The target is a bacterial VapC family toxin from a type II toxin-antitoxin system.

Target sequence: MGRVYQVTAYLADTHVLIWALDGSDELSEQHTAILNSDALIFVSIASLWEIAIKTALGKLEAPPRLNEKIESAGFSILPIELAHIEALKDLPQHHRDPFDRLLIAQAKTVGLTILTADRQLKRYTVDIA

The site is a largely hydrophobic patch formed by the target's strand residues F42 and L78 and loop residues V7, L40 and L112. Its other residues include Y5, V110 and the acidic D38, E71 and E81. The binder is a 70-residue helical minibinder.

Starting sequence: MDERFRRLVSIVANYVWPLLSGEDQEVIRRLRRVEIKTPADEREAQAVAAKIVALLREQKRRRRQGLPAQ

Every structure and binding effect described here is computed rather than measured. Each step makes one or more replacements in the baseline, the best design so far.

Step 1 combines L56->I and R63->K, and the variant is predicted to bind worse than the starting baseline. Both replacements, in binder helix 3, are conservative, keeping a hydrophobic side chain at 56 and a positive charge at 63. Neither design can be placed reliably on the target, so contacts offer no explanation.

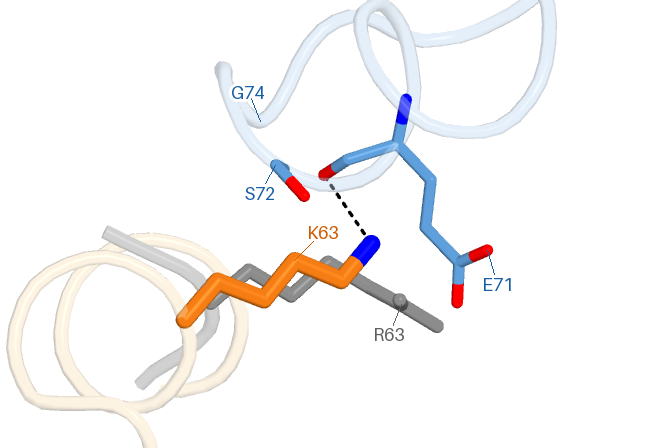
R63->K with target E71, S72 and G74, showing the old side chain in gray, the new one in orange and target residues in blue. Dashes in these pictures mark polar contacts in a single prediction; some don't hold up in repeat predictions, and the text doesn't count them.

In step 2, Q46->W with K60->Y confers diminished predicted binding relative to the baseline. Two flexible polar side chains on helix 3 become bulky aromatics. The binding mode remains uncertain, and the two effects cannot be separated.

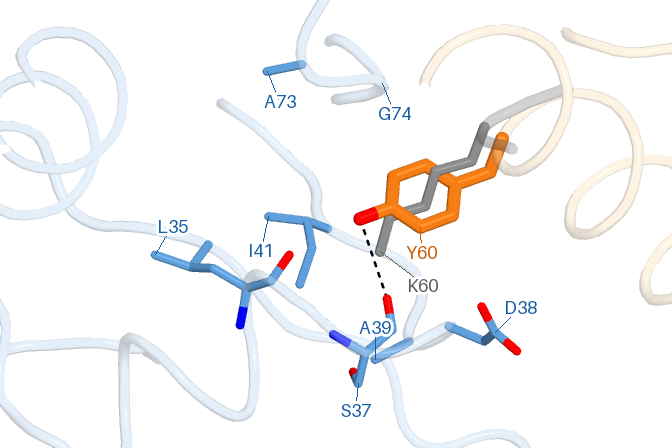
K60->Y with target L35, S37, D38, A39, I41, A73 and G74.

Carrying R63->D in step 3, the modelled complex appears less stable than the baseline. There is no dependable structure to inspect, but reversing this charge may be unfavorable at a site with several acidic residues.

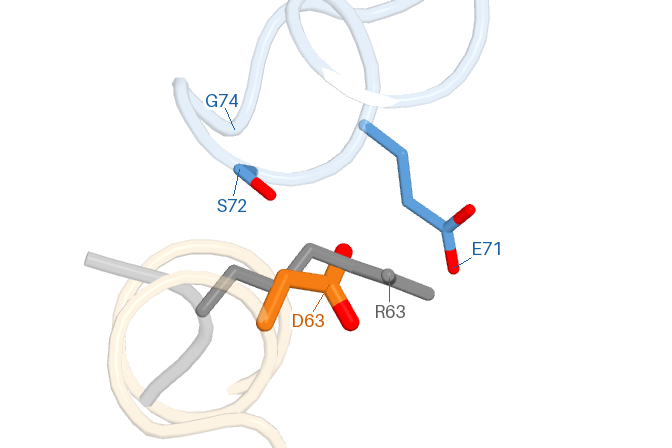
R63->D with target E71, S72 and G74.

Step 4 makes R7->G, R63->W and R64->P, and predicted affinity is reduced. The binder loses three positive charges, while glycine in helix 1 and proline in helix 3 could each weaken a helix. With the placement unresolved, these are only possible causes.

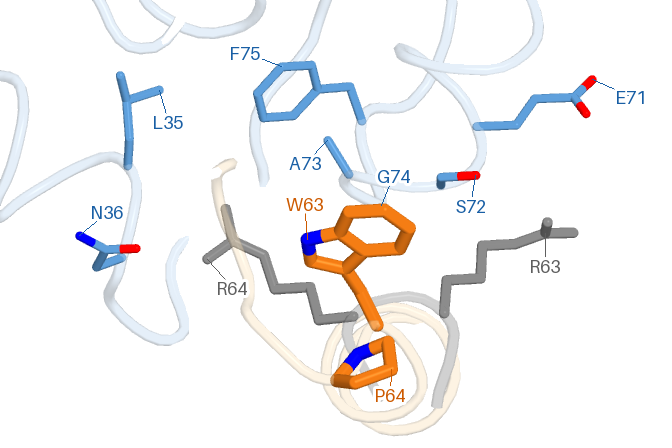
R63->W and R64->P with target L35, N36 and E71 through F75.

With R63->H and R64->M in place for step 5, computed binding falls. Two neighboring arginines become largely neutral residues, and again no contacts can be assigned. The result is consistent with a preference for arginine at this end of helix 3.

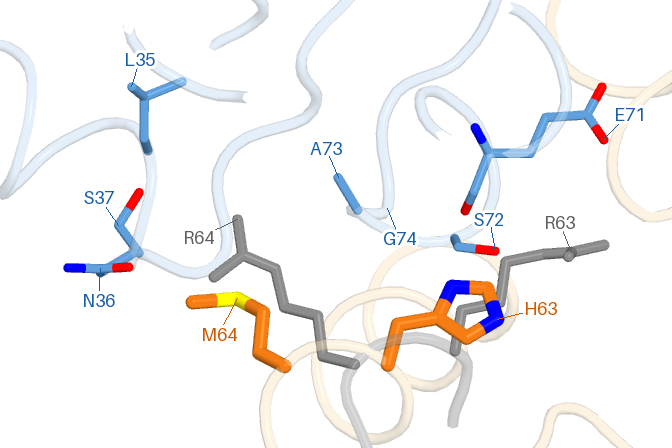
R63->H and R64->M with target L35 through S37 and E71 through G74.

Following L56->F, R57->N and R63->N in step 6, the complex shows impaired predicted binding. Helix 3 gains an aromatic ring and trades two long cations for short amides. The geometry is too uncertain to say which matters, and the starting design remains the baseline.

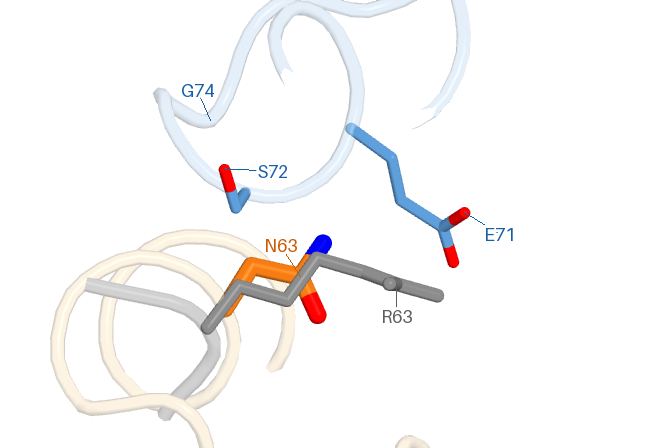
R63->N with target E71, S72 and G74.

The L56->M variant of step 7 is predicted to be a better binder than the baseline. The binder now takes a defined position, with M56 on helix 3 resting against target L40. Methionine is unbranched and flexible, so it plausibly fits this hydrophobic surface more easily than leucine. M56 is carried forward.

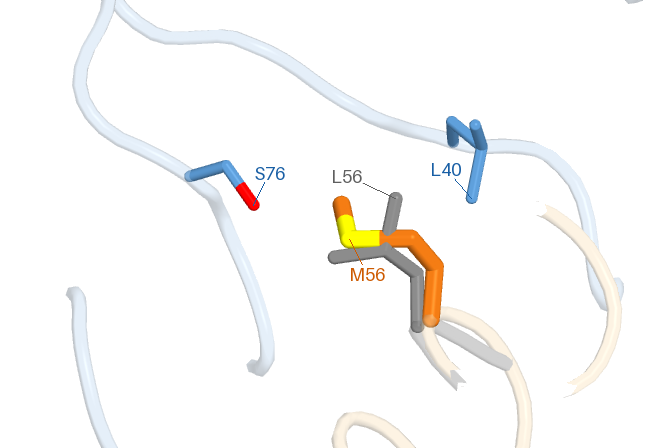
L56->M with target L40 and S76.

Judged against that baseline, V12->L with R57->K in step 8 confers greatly improved predicted binding. On helix 1, V12 only grazes target L40 and F42, whereas the longer L12 packs against both. On helix 3, K57 keeps the packing and salt bridge with target D38 but lacks arginine's hydrogen bond to that residue's backbone.

Elsewhere, binder L8 gains a backbone-to-backbone hydrogen bond with target V110, and M56 reaches target F42. Binder R64 moves its hydrogen bond from the backbone of target A73 to that of S37, and R7 leaves target T109. Fuller hydrophobic packing is a likely source of the gain, though neither replacement is tested alone. Both enter the baseline.

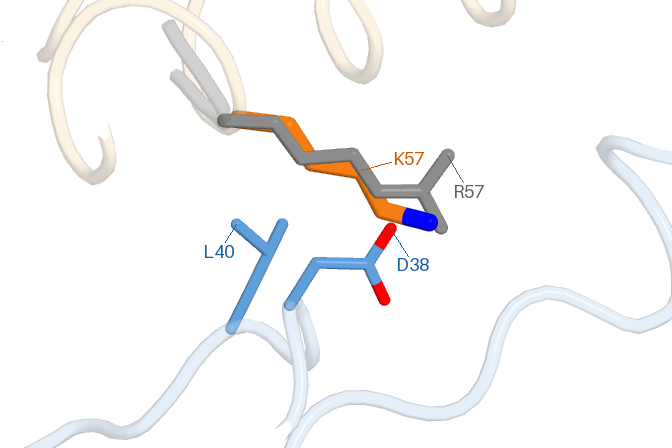
R57->K with target D38 and L40.

Carrying L12->M, Q46->A and V53->T in step 9, the modelled complex appears more stable than the baseline. M12 lies against target V7 in place of L40 and F42. On helix 3, position 46 exchanges a glancing contact with target V4 for one with Y5. T53 only brushes target Y5, V7 and L40, where valine sits firmly on V7.

Binder R4 picks up target T109 and V110 but loses a salt bridge to target D127, and R7 returns to T109. Target V110 loses its hydrogen bond with binder L8 and its packing with I11. These mixed changes do not single out a cause. All three replacements are kept.

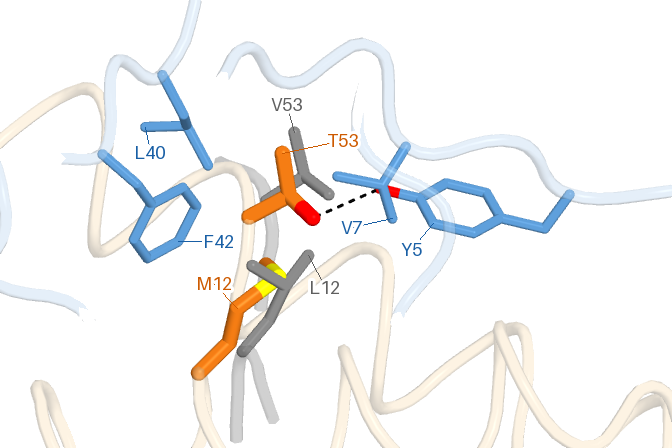
L12->M and V53->T with target Y5, V7, L40 and F42.

After R4->H and R7->W in step 10, predicted affinity is sharply reduced. On helix 1, H4 keeps target V110 and G111, drops T109 and hydrogen-bonds to the K108 backbone. W7 spreads beyond arginine's contact with target T109 to E81, A83, H84 and V110. Meanwhile, binder L8 loses target V7 and L112, and I11 shifts from target E81 to V110. The new contacts may come at the expense of the hydrophobic seating of L8, and the two lost charges may also matter.

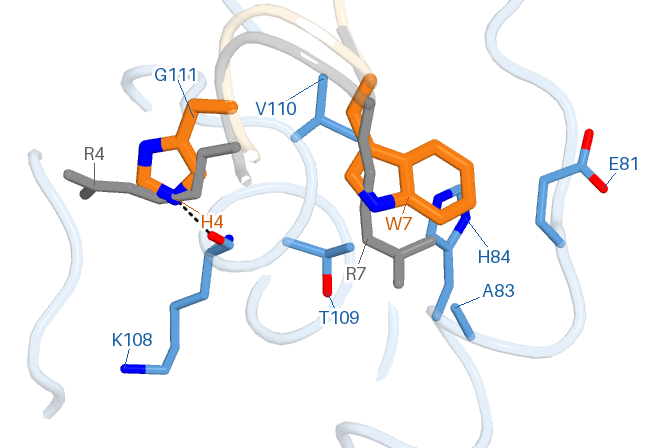
R4->H and R7->W with target E81, A83, H84 and K108 through G111.

With T53->V in place for step 11, computed binding rises. The restored valine packs against target V7 and L40, which threonine hardly reaches. The two side chains have similar shapes, so the gain probably comes from offering this nonpolar surface a methyl instead of a hydroxyl. Binder F5 also gains target Q6 and V7, and E42 gains target Y5, while binder A49 and A50 leave Y5 and R7 leaves target T109. Step 9 may therefore have improved despite its threonine. V53 joins the baseline.

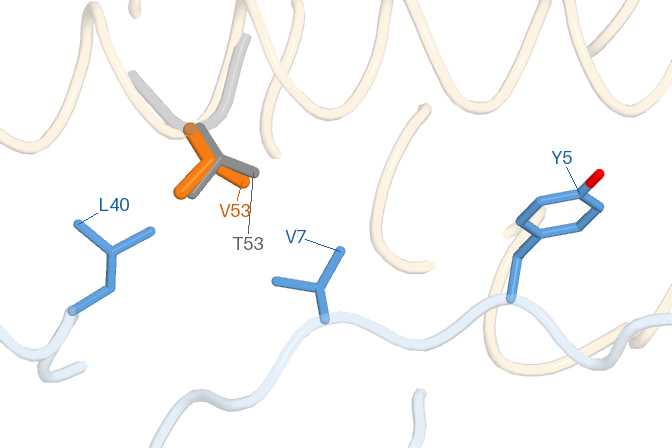
T53->V with target Y5, V7 and L40.

Following S10->G, M12->F and A46->Y in step 12, the complex shows severely impaired predicted binding. In the baseline, S10 has no lasting contact, M12 meets target V7 and A46 meets target Y5. The variant no longer settles into a reliable position. Glycine may loosen helix 1, or either ring may crowd the interface.

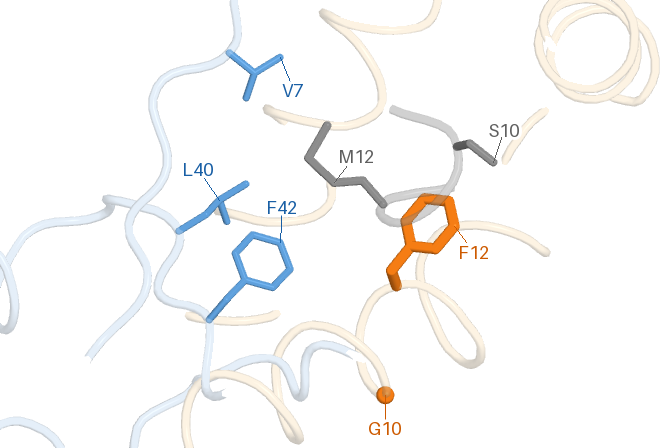
M12->F and S10->G, laid onto the earlier design's pose, with target V7, L40 and F42.

The E23->R variant of step 13 is predicted to bind neither better nor worse than the baseline. Neither side chain at this helix 2 position engages the target consistently, which probably explains why the charge reversal is tolerated. The baseline keeps E23.

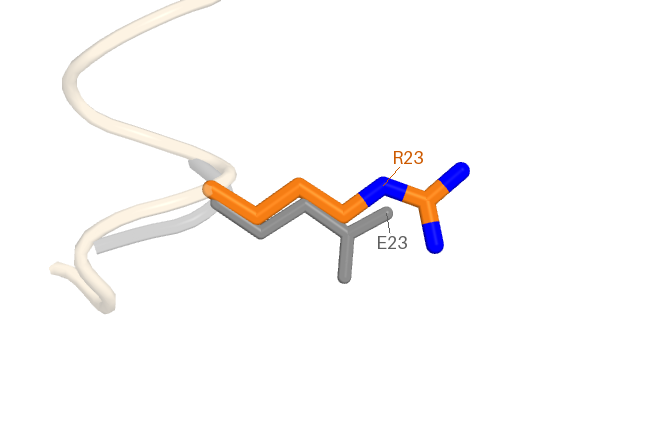
E23->R, with no target residue close enough to be drawn.

In step 14, V9->K confers greatly diminished predicted binding. V9 makes no persistent target contact, yet with lysine there the binder's placement becomes uncertain. Direct contacts do not explain this. The valine may support the binder's own fold or the positioning of helix 1, a role that a long, charged side chain would fill poorly.

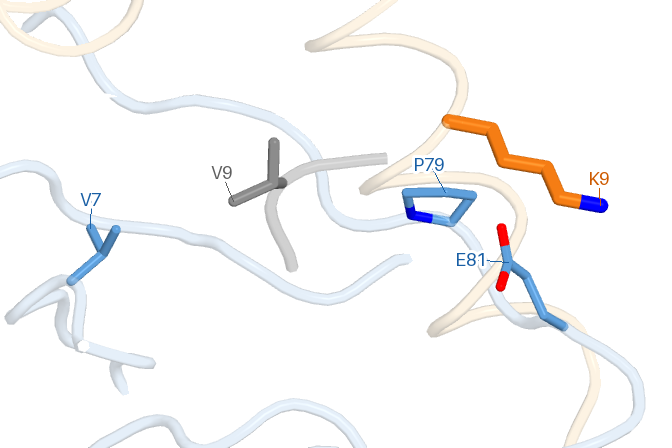
V9->K, laid onto the earlier design's pose, with target V7, P79 and E81.

Carrying R43->V and R64->S in step 15, the modelled complex appears less stable than the baseline. Binder position 43 only skims target Y5 in either form. Farther along helix 3, R64 hydrogen-bonds to the backbone of target S37 and leans on A73, whereas the short S64 manages just a faint contact with target S72. Binder R63 gains a hydrogen bond to the backbone of target E71. Lost reach at 64 is the likelier cause, although it is not isolated.

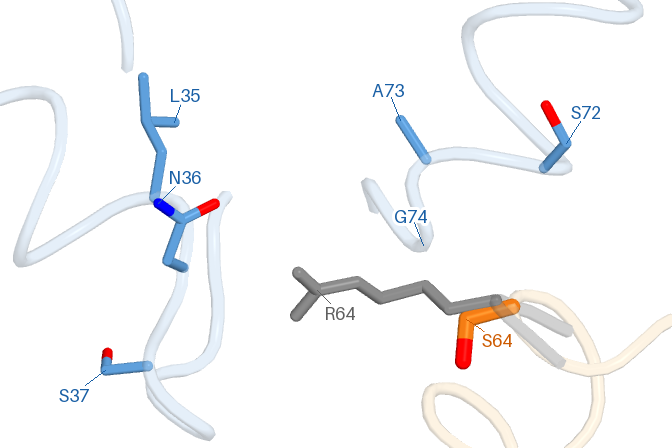
R64->S with target L35 through S37 and S72 through G74.

After M12->L, R43->E and A46->F in step 16, predicted affinity is greatly reduced. L12 switches from target V7 to L40 and F42, E43 replaces a marginal contact with target Y5 by a salt bridge to target R3, and F46 meets Y5 as alanine does. Binder I11 gains target V110, but F5 loses target Q6 and V7, and L8 loses target F42. Since L12 is part of the gain in step 8, leucine alone is a doubtful explanation. The ring at 46 or the new charge at 43 may shift the binder and disturb the packing of helix 1.

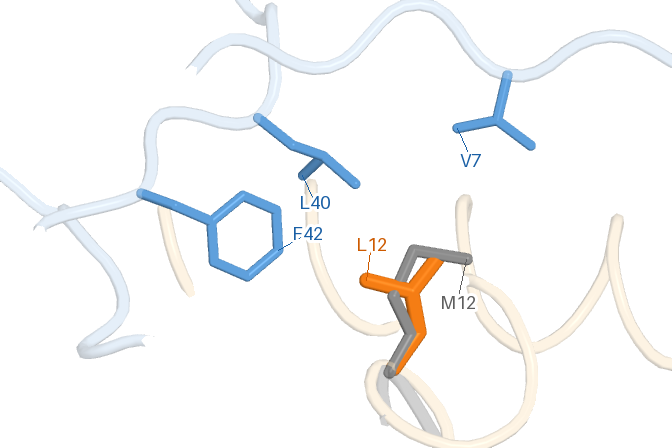
M12->L with target V7, L40 and F42.

The best design overall is the baseline from step 11. It differs from the start by V12->M, Q46->A, L56->M and R57->K, and is predicted to bind far better, through a confidently modelled interface.

Final sequence: MDERFRRLVSIMANYVWPLLSGEDQEVIRRLRRVEIKTPADEREAAAVAAKIVALMKEQKRRRRQGLPAQ

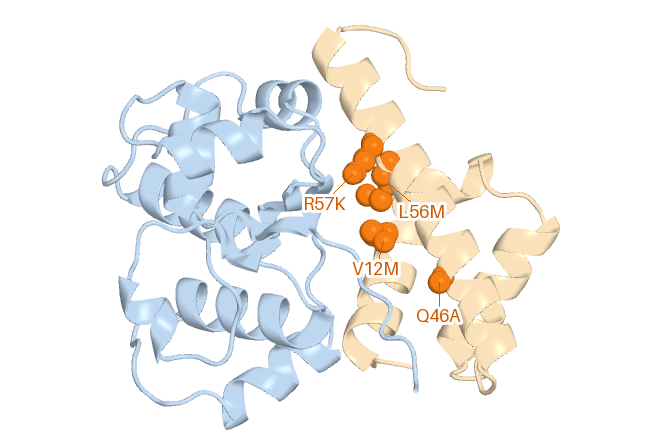
The whole final complex, with the target in pale blue, the binder in pale orange and the side chains that differ from the start as orange spheres.

The predictions favor a hydrophobic face shared between binder helices 1 and 3. On helix 1, F5 covers target Y5 through V7, L8 meets target V7, F42, V110 and L112, and I11 meets target L78 and E81. Binder Y15 lies on target F42 and S76 and hydrogen-bonds to the I77 backbone. These four positions are never varied, so their importance is inferred from the structure. The clearest preferences are for flexible methionine at 56 and nonpolar valine at 53. Methionine or leucine at 12 and a small residue at 46 are supported only in combination with other replacements.

Around that face, the predictions favor long, positively charged side chains. Binder K57 and R63 form salt bridges with target D38 and E71, respectively, binder K60 and R64 hydrogen-bond to the target backbone, and binder R4 lies along target T109 through G111. The predictions disfavor lysine at 9, threonine at 53 and aspartate at 63. Combinations that remove R63 or R64, put glycine or proline into a helix, or place large aromatics at 7, 12 or 46 also fare worse. Added contacts at the rim are not expected to compensate when helix 1 loses its packing around target V7 and F42.